# Side-chain preferences of a nanobody modelled against a phosphopantetheine-binding protein

A helical phenylalanine, with a glutamate on one side and a second phenylalanine on the other, marks this site on a phosphopantetheine-binding protein from Betaproteobacteria. The binder is a nanobody, and both chains are numbered sequentially, without an antibody numbering scheme. All structures, and the effects of all substitutions, are computed predictions rather than measurements.

Target sequence: MADTLEQLAQRIGMPVGELGSIRDGIVAMMVQVKPSLAQKTVELDTSFQDLGIDSMTLISIVFEVEEFFRIDIVGRHLDAVRTLGETVITVATLVVEKRGAQVNA

Starting nanobody: QVQLVESGGGLVQAGGSLRLSCAASGRASLIKTYGWFRQAPGKEREIVGAINWDDGSTYYADSVRGRVTISRDYAQNTVYLQMNSLKPEDTAVYYCAATWSSSLRLGLPEGGYDYWGQGTQVTVSS

Predicted starting complex, target first:
């Protein structure tokens, strides 16, 4: 995951500012669950393992992310969220899917 | 989570003015769009207007255009709805709503908003 946020936004079809809001929200949930992360710079390719995030902490972060963005990660995408960037992509994809469902309803 | 609390509702005579407030708390720093909605008795909830938190741009429904102004106060995490030249048909419960998304049109229907207050009653007497 060496791509910039702008490159990811283009691939997903989402405005880069919107993807930035998703990243910032995920980081906010991470810091809430593990406050020591507030002192670190977290890049898109940074692995949660390298940040000292164990499985229980990761599950807690994922639940906070799911609640804030109103999406379901645990049921289907938990294997895909090993880095910040992978998590951003997962959330963005689910948000786009949710918006498509709401428009068609 | 984000909590929204509306205040400022009440009884006002036709032609009068009223200012509603929506105080946001919790994870409010992640919110990028606020909307005001209203629901009159026996009617569906409808948008009154909306504001983008970052750039201050606004949207107003045609039924209230020219009579309302939405503004924000960064220091208090509060959004206001100023209503002037009030009419009996403005009688409704007014709701504040919010979303983290800034990329959607400000005139979003209620389904585009993730967080809602409990509402404040506005009654306009003739």
């Amino acid at each position: 995951m060496a791509d910039t946020l702008e490159q990811l936004a283009q691939r997903i079809g989402m405005p880069v500012g919107e993807l930035g809001s998703i990243r910032d929200g995920i980081v906010a949930m991470m810091v809430q669950v593990k406050p020591s992360l507030a002192q670190k710079t977290v890049e898109l390719d940074t692995s949660f393992q390298d940040l000292g995030i164990d499985s229980m902490t990761l599950i807690s972060i994922v639940f906070e992310v799911e609640e804030f963005f109103r999406i379901d990660i645990v049921g289907r995408h938990l294997d895909a969220v090993r880095t910040l960037g992978e998590t951003v992509i997962t959330v963005a994809t689910l948000v786009v899917e949710k918006r498509g469902a709401q428009v068609n309803a | 989570q984000v909590q929204l609390v509306e205040s400022g509702g009440g009884l006002v005579q036709a032609g009068g003015s009223l200012r509603l407030s929506c105080a946001a708390s919790g994870r409010a720093s992640l919110i990028k769009t606020y909307g005001w909605f209203r629901q009159a008795p026996g009617k569906e909830r409808e948008i009154v207007g909306a504001i983008n938190w970052d750039d201050g741009s606004t949207y107003y429904a045609d039924s209230v255009r020219g009579r309302v102004t939405i503004s924000r106060d960064y220091a208090q995490n509060t959004v206001y709805l100023q209503m002037n030249s009030l009419k009996p048909e403005d009688t409704a419960v007014y709701y504040c709503a919010a979303t983290w998304s800034s990329s959607l049109r400000l005139g979003l229907p209620e389904g585009g908003y993730d967080y809602w207050g409990q509402g404040t009653q506005v009654t306009v007497s003739s």

In the starting model, the target's phenylalanine, Phe68, touches Arg27 and Leu30 of the binder's CDR1 and Trp100 and Tyr115 of its CDR3. Binder serines 101 to 103 hydrogen-bond to target Glu18, and other CDR3 residues reach Arg70, Lys98, Arg99 and Gln102. Each variant is built on the running best and compared with it.

## 1. Y115L

Y115L, in CDR3, is strongly disfavored by the calculation. The binder's Tyr115 rests against target Phe68 and hydrogen-bonds to its backbone. Leucine remains hydrophobic but has neither a ring nor a hydroxyl, and the variant cannot be placed reliably on the target. Hydrophobicity alone appears insufficient here.

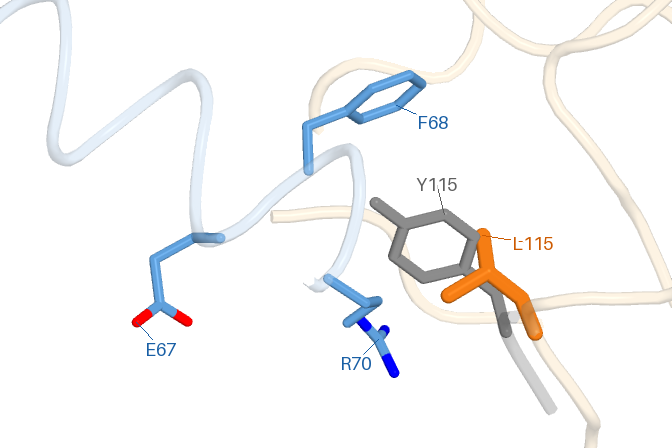
Y115L beside target Glu67, Phe68 and Arg70, with the old side chain gray, the new one orange and target residues blue. Here and below, any dashes link polar atoms that lie close in one sampled model; the description keeps to bonds found in a majority of the models.

## 2. Y115Q

With Y115Q, predicted binding is much weaker. Glutamine could in principle supply a hydrogen bond, but it offers target Phe68 no aromatic face. The pose is again uncertain, and the starting design remains the running best.

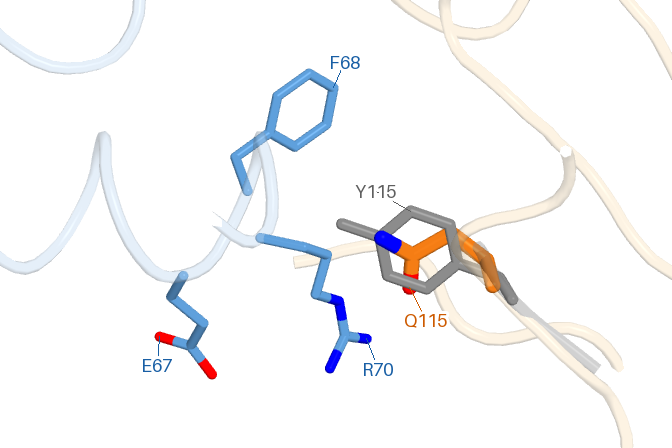
Y115Q with target Glu67, Phe68 and Arg70.

## 3. S101Y, S103D and G111S

The CDR3 combination S101Y, S103D and G111S ranks worse. In the running best, Ser101 hydrogen-bonds to target Glu18 and Arg99, Ser103 also bonds to Glu18, and the Gly111 backbone bonds to Gln102. Tyrosine may crowd this polar network, but with three changes and no dependable pose, the cause stays open.

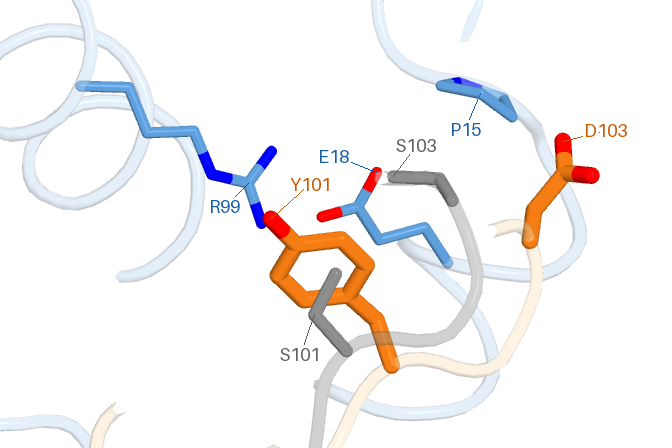
S101Y and S103D with target Pro15, Glu18 and Arg99.

## 4. R27V and D114E

Together, R27V in CDR1 and D114E in CDR3 give a better predicted binder. Arg27 lay against target Met29, Gln32 and Phe68, with a hydrogen bond to Gln32 and a salt bridge to Glu64; valine keeps only the Phe68 contact. Glu114 preserves the backbone hydrogen bond to target Arg70 and, being longer than aspartate, also leans against that residue, although the salt bridge to Lys98 is absent from this model.

The starting salt bridges thus seem dispensable. Neither substitution can take sole credit, and both enter the running best.

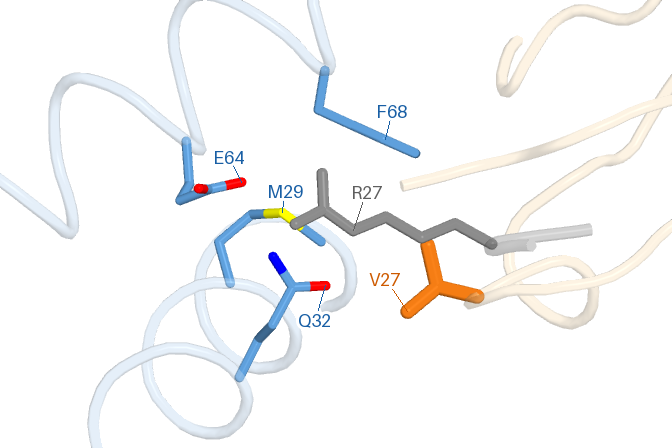
R27V with target Met29, Gln32, Glu64 and Phe68.

## 5. V27H

Predicted affinity rises with V27H. Where valine touched only target Phe68, histidine lies along the helix bearing Ala28, Met29 and Gln32, and restores a hydrogen bond to Gln32. A compact ring with polar nitrogens plausibly suits this mixed surface, since it can cover nonpolar side chains while pairing with an amide. His27 is carried forward.

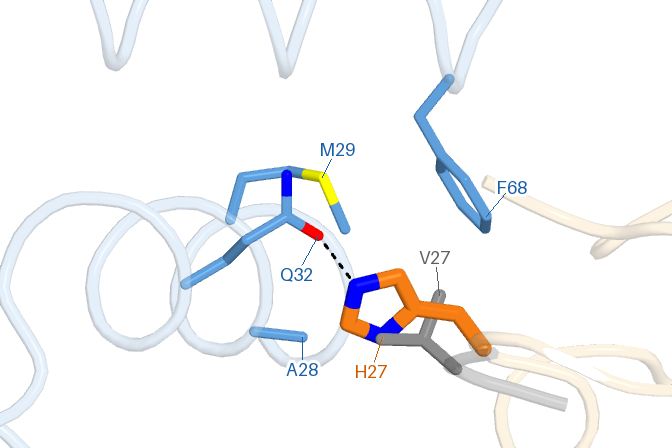
V27H with target Ala28, Met29, Gln32 and Phe68.

## 6. H27R, S29F and E114D

Combining H27R and S29F in CDR1 with E114D in CDR3 ranks far worse. Arg27 regains its salt bridge to target Glu64 but leaves Ala28, which the binder's new Phe29 now touches. Asp114 keeps the salt bridge to Lys98, also present in the running best, but no longer leans on Arg70.

Elsewhere, binder Leu30 leaves target Asp24, Trp100 leaves Ser21, and Ser102 loses its backbone bond to Glu18. These distributed losses suggest a shift in how both loops sit.

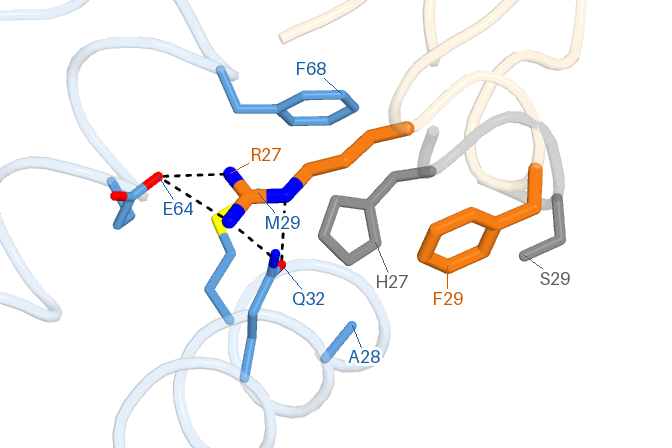
H27R and S29F with target Ala28, Met29, Gln32, Glu64 and Phe68.

## 7. Y115R

Y115R makes a much poorer predicted binder. Arginine gives up both of tyrosine's interactions with target Phe68, bonds instead to the Glu67 backbone, and brings positive charge close to Arg70. Binder Ser102 and Ser103 also lose their backbone bonds to Glu18. The missing ring and the charge repulsion may together unsettle CDR3.

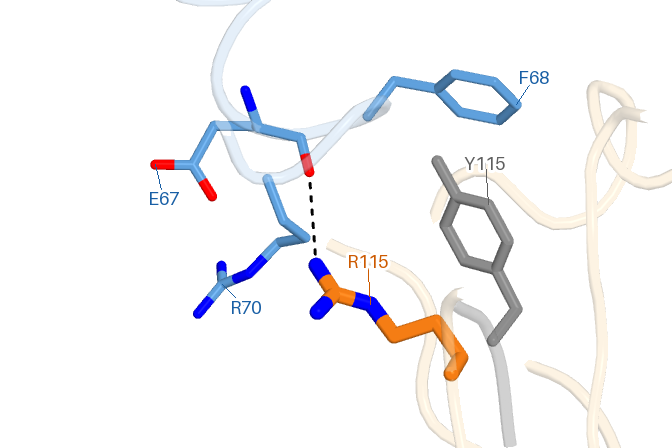
Y115R with target Glu67, Phe68 and Arg70.

## 8. H27R, W100Y and S101Y

The calculation heavily disfavors H27R, W100Y and S101Y together, and yields no trustworthy pose. In the running best, Trp100 spans target Ile22, Phe68, Phe69 and Val95 and also touches Glu18 and Ser21. Tyrosine's smaller ring may cover this largely hydrophobic patch less well. However, His27 and the hydrogen-bonding Ser101 are replaced too, so no single cause can be assigned.

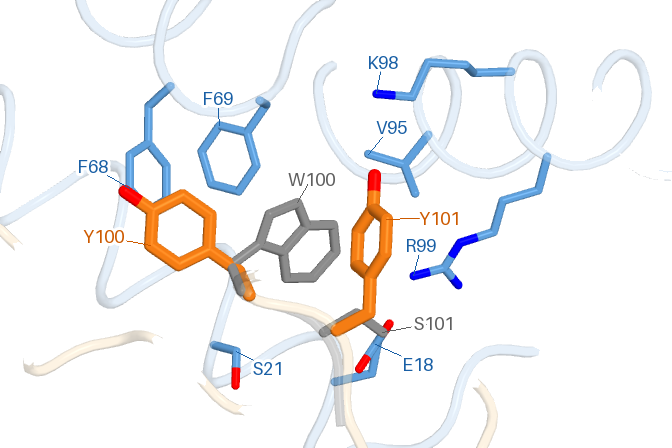
W100Y and S101Y, with the variant laid onto the earlier design's pose, among target Glu18, Ser21, Phe68, Phe69, Val95, Lys98 and Arg99.

## 9. L106F

L106F, in CDR3, leaves predicted binding essentially unchanged. Leu106 has no consistent target contact, whereas phenylalanine settles against Arg99. Meanwhile binder Leu104 leaves Arg99, and Ser103 loses a hydrogen bond to Glu18. The gain and losses may cancel, and the running best keeps leucine.

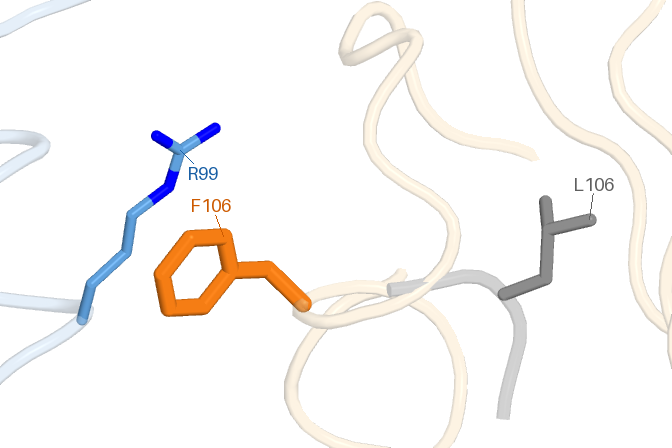
L106F beside target Arg99, with the old binder laid onto the new pose.

## 10. R105K

The CDR3 substitution R105K ranks about level with the running best. Neither side chain engages the target consistently, and the positive charge is conserved, which probably explains the indifference. Binder Ser103 gains a contact with target Pro15 to no evident benefit, and Arg105 stays.

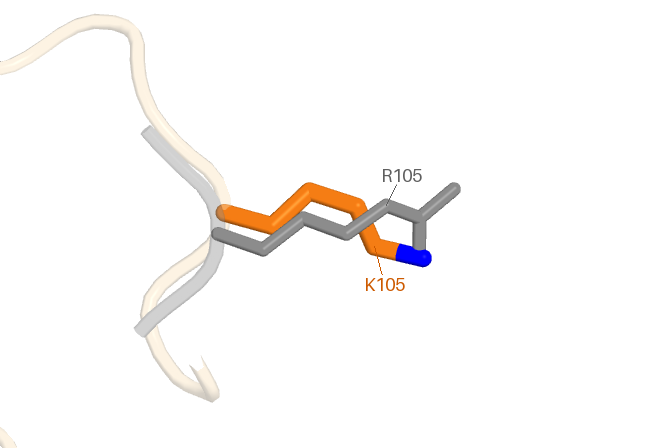
R105K, with no target residue near enough to be drawn.

## 11. H27S and S101N

Predicted affinity falls sharply with H27S and S101N. Serine only grazes target Met29, Gln32 and Phe68, and forfeits histidine's bond to Gln32. Asn101 still bonds to Glu18 but no longer to Arg99. Binder Ser102 and Ser103 lose their backbone bonds to Glu18, and Leu30 leaves Asp24. Position 27 may now be too small and position 101 too large, though the two effects cannot be separated.

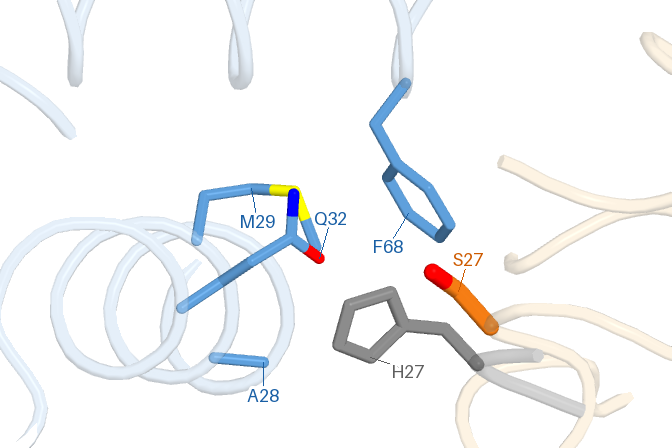
H27S with target Ala28, Met29, Gln32 and Phe68.

## 12. H27R, P109D and E114D

The variant carrying H27R, P109D and E114D is a far poorer predicted binder. Again Arg27 reaches target Glu64 while leaving Ala28, and Asp114 stops leaning on Arg70. Position 109 has no steady target contact before or after, though removing proline could loosen CDR3. Binder Leu106 gains Arg99, but Ser103 loses its bonds to Glu18 and Leu30 leaves Asp24.

Variants 6 and 12 share the return to Arg27 and Asp114, which supports His27 and Glu114 as a pair, although each has a third change.

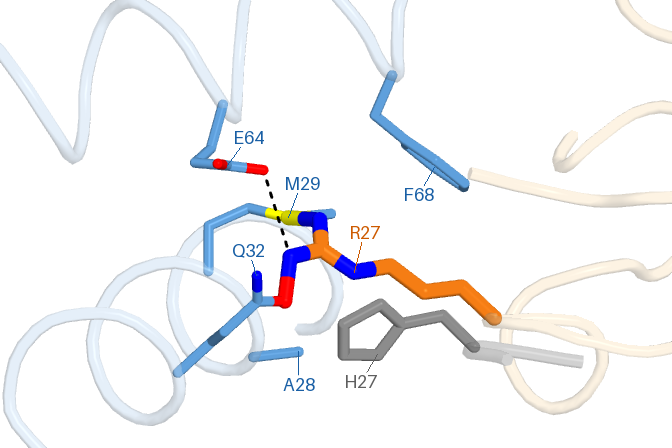
H27R with target Ala28, Met29, Gln32, Glu64 and Phe68.

## 13. S102V and L104I

S102V with L104I, both in CDR3, ranks much worse. Val102 retains the backbone bond to target Glu18 and adds contact with it, while Ile104 loses leucine's contact with Arg99. These modest changes do not explain so large a drop. Both new residues are β-branched and might constrain the loop unfavorably.

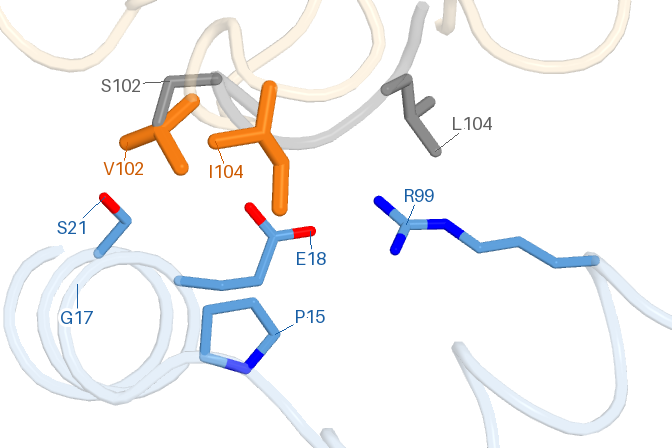
S102V and L104I with target Pro15, Gly17, Glu18, Ser21 and Arg99.

## 14. W100L, L104W and G111Q

Predicted binding weakens greatly with W100L, L104W and G111Q, and the modelled placement is unreliable. Leucine is much smaller than the tryptophan covering the target's hydrophobic patch. The other substitutions add bulk where Leu104 met target Arg99 and where the Gly111 backbone bonded to Gln102. Losing Trp100 is a plausible cause, but is not isolated.

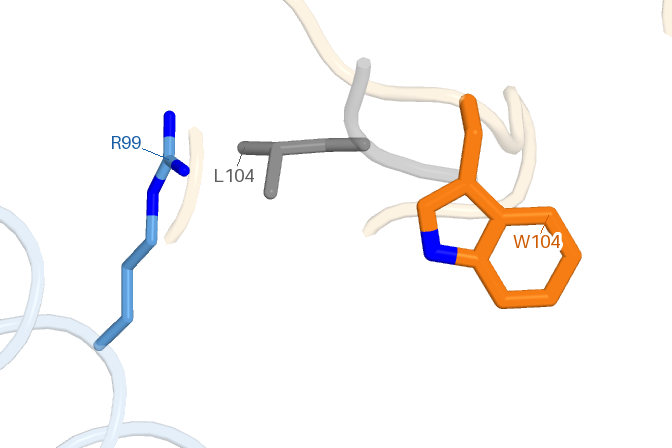
L104W beside target Arg99, with the variant laid onto the earlier design's pose.

## 15. Y115P

Y115P is strongly disfavored by the calculation, which finds no convincing arrangement of the complex. Proline removes the aromatic ring and hydroxyl that tyrosine presents to target Phe68, and restricts the binder's backbone. Like leucine, glutamine and arginine, it points to a preference for an aromatic side chain here.

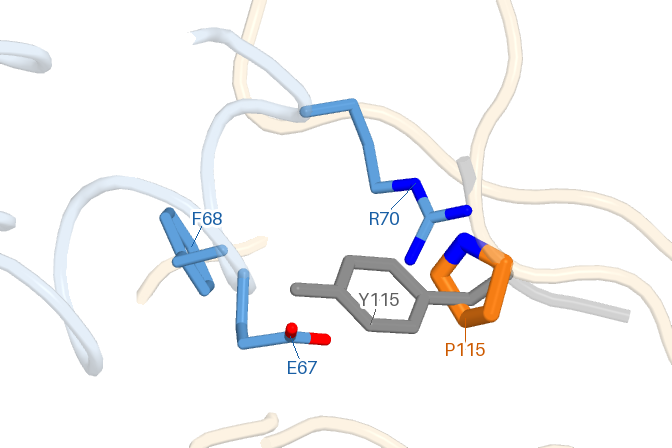
Y115P with target Glu67, Phe68 and Arg70.

## 16. S103E, L106F and Y115W

With S103E, L106F and Y115W, predicted binding is stronger. Trp115 keeps a ring against target Phe68 but lacks tyrosine's hydrogen bond to that residue's backbone, which Gln1 of the binder's framework now engages. Phe106 replaces Leu104 against Arg99. Glu103 touches Glu18, exchanging serine's hydrogen bonds for a nearby like charge, while binder Ser102 gains a bond to Glu18. Leu30 loses contact with target Ala28, and Trp100 with Glu18.

The result suggests that the ring at position 115 matters more than the hydroxyl. L106F was neutral alone, and the Glu103 contacts offer no obvious advantage, so tryptophan is a plausible but unproven source of the gain. All three substitutions join the running best.

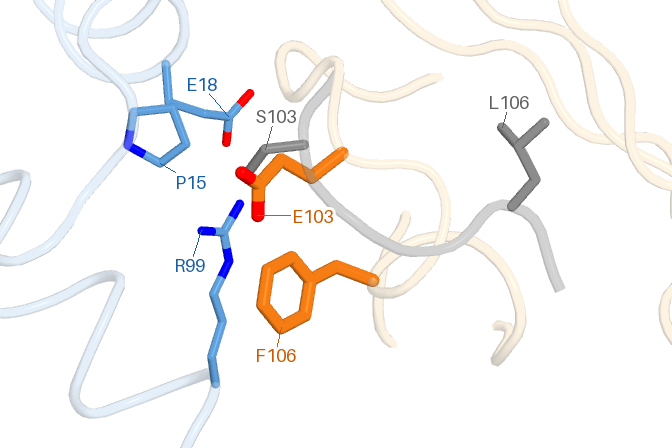
S103E and L106F with target Pro15, Glu18 and Arg99.

## 17. L30M, S101Q and S102N

L30M, S101Q and S102N together lower predicted affinity steeply. Met30, in CDR1, keeps target Asp24 and Phe68 but loses Gly25. Gln101 bonds to Arg99 but no longer to Glu18, and Asn102 has no lasting target contact. Binder Glu103 and Phe106 leave Glu18 and Arg99 respectively, although Trp100 regains Glu18. The larger amides may displace a stretch of CDR3 that serines held close to the target.

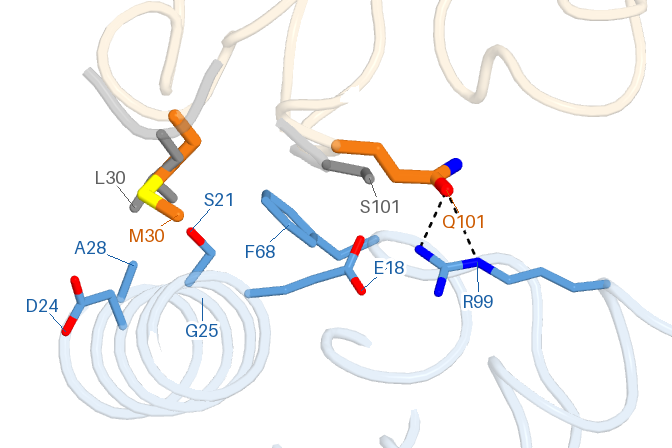
L30M and S101Q with target Glu18, Ser21, Asp24, Gly25, Ala28, Phe68 and Arg99.

## The resulting design and the preferences of the site

Variant 16 is the overall best. It differs from the start by R27H, S103E, L106F, D114E and Y115W, ranks far better, and has a confidently predicted interface.

Final nanobody: QVQLVESGGGLVQAGGSLRLSCAASGHASLIKTYGWFRQAPGKEREIVGAINWDDGSTYYADSVRGRVTISRDYAQNTVYLQMNSLKPEDTAVYYCAATWSSELRFGLPEGGYEWWGQGTQVTVSS

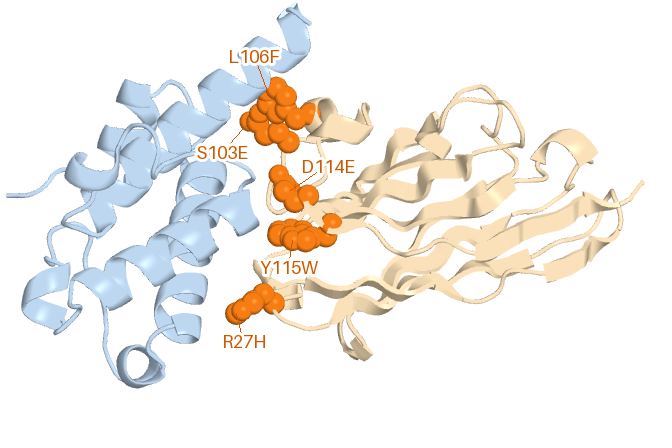
The final complex, with the target pale blue, the binder pale orange and side chains that differ from the start shown as orange spheres.

The predictions favor a binder that surrounds target Phe68, with Leu30 alongside it, Trp100 extending over Ile22, Phe69 and Val95, and tyrosine or tryptophan at position 115. In the final model, binder Gln1 adds hydrogen bonds to Glu64 and the Phe68 backbone. Histidine is favored at position 27, against Ala28, Met29 and Gln32, and is accompanied by Glu114 against Arg70.

Near target Glu18 and Arg99, the predictions favor small hydrogen-bonding serines at positions 101 and 102. Glycine at 111 also seems worth keeping for its backbone bond to Gln102. These preferences, like that for Trp100, rest on combined substitutions. Positions 105 and 106 tolerate the replacements tried, as does 103 in the final combination.

The clearest thing to avoid is a nonaromatic residue at position 115, including a positive charge beside Arg70. The predictions also argue against shrinking Trp100, enlarging serines 101 and 102, or restoring Arg27 for its salt bridge at the expense of close contact along the helix.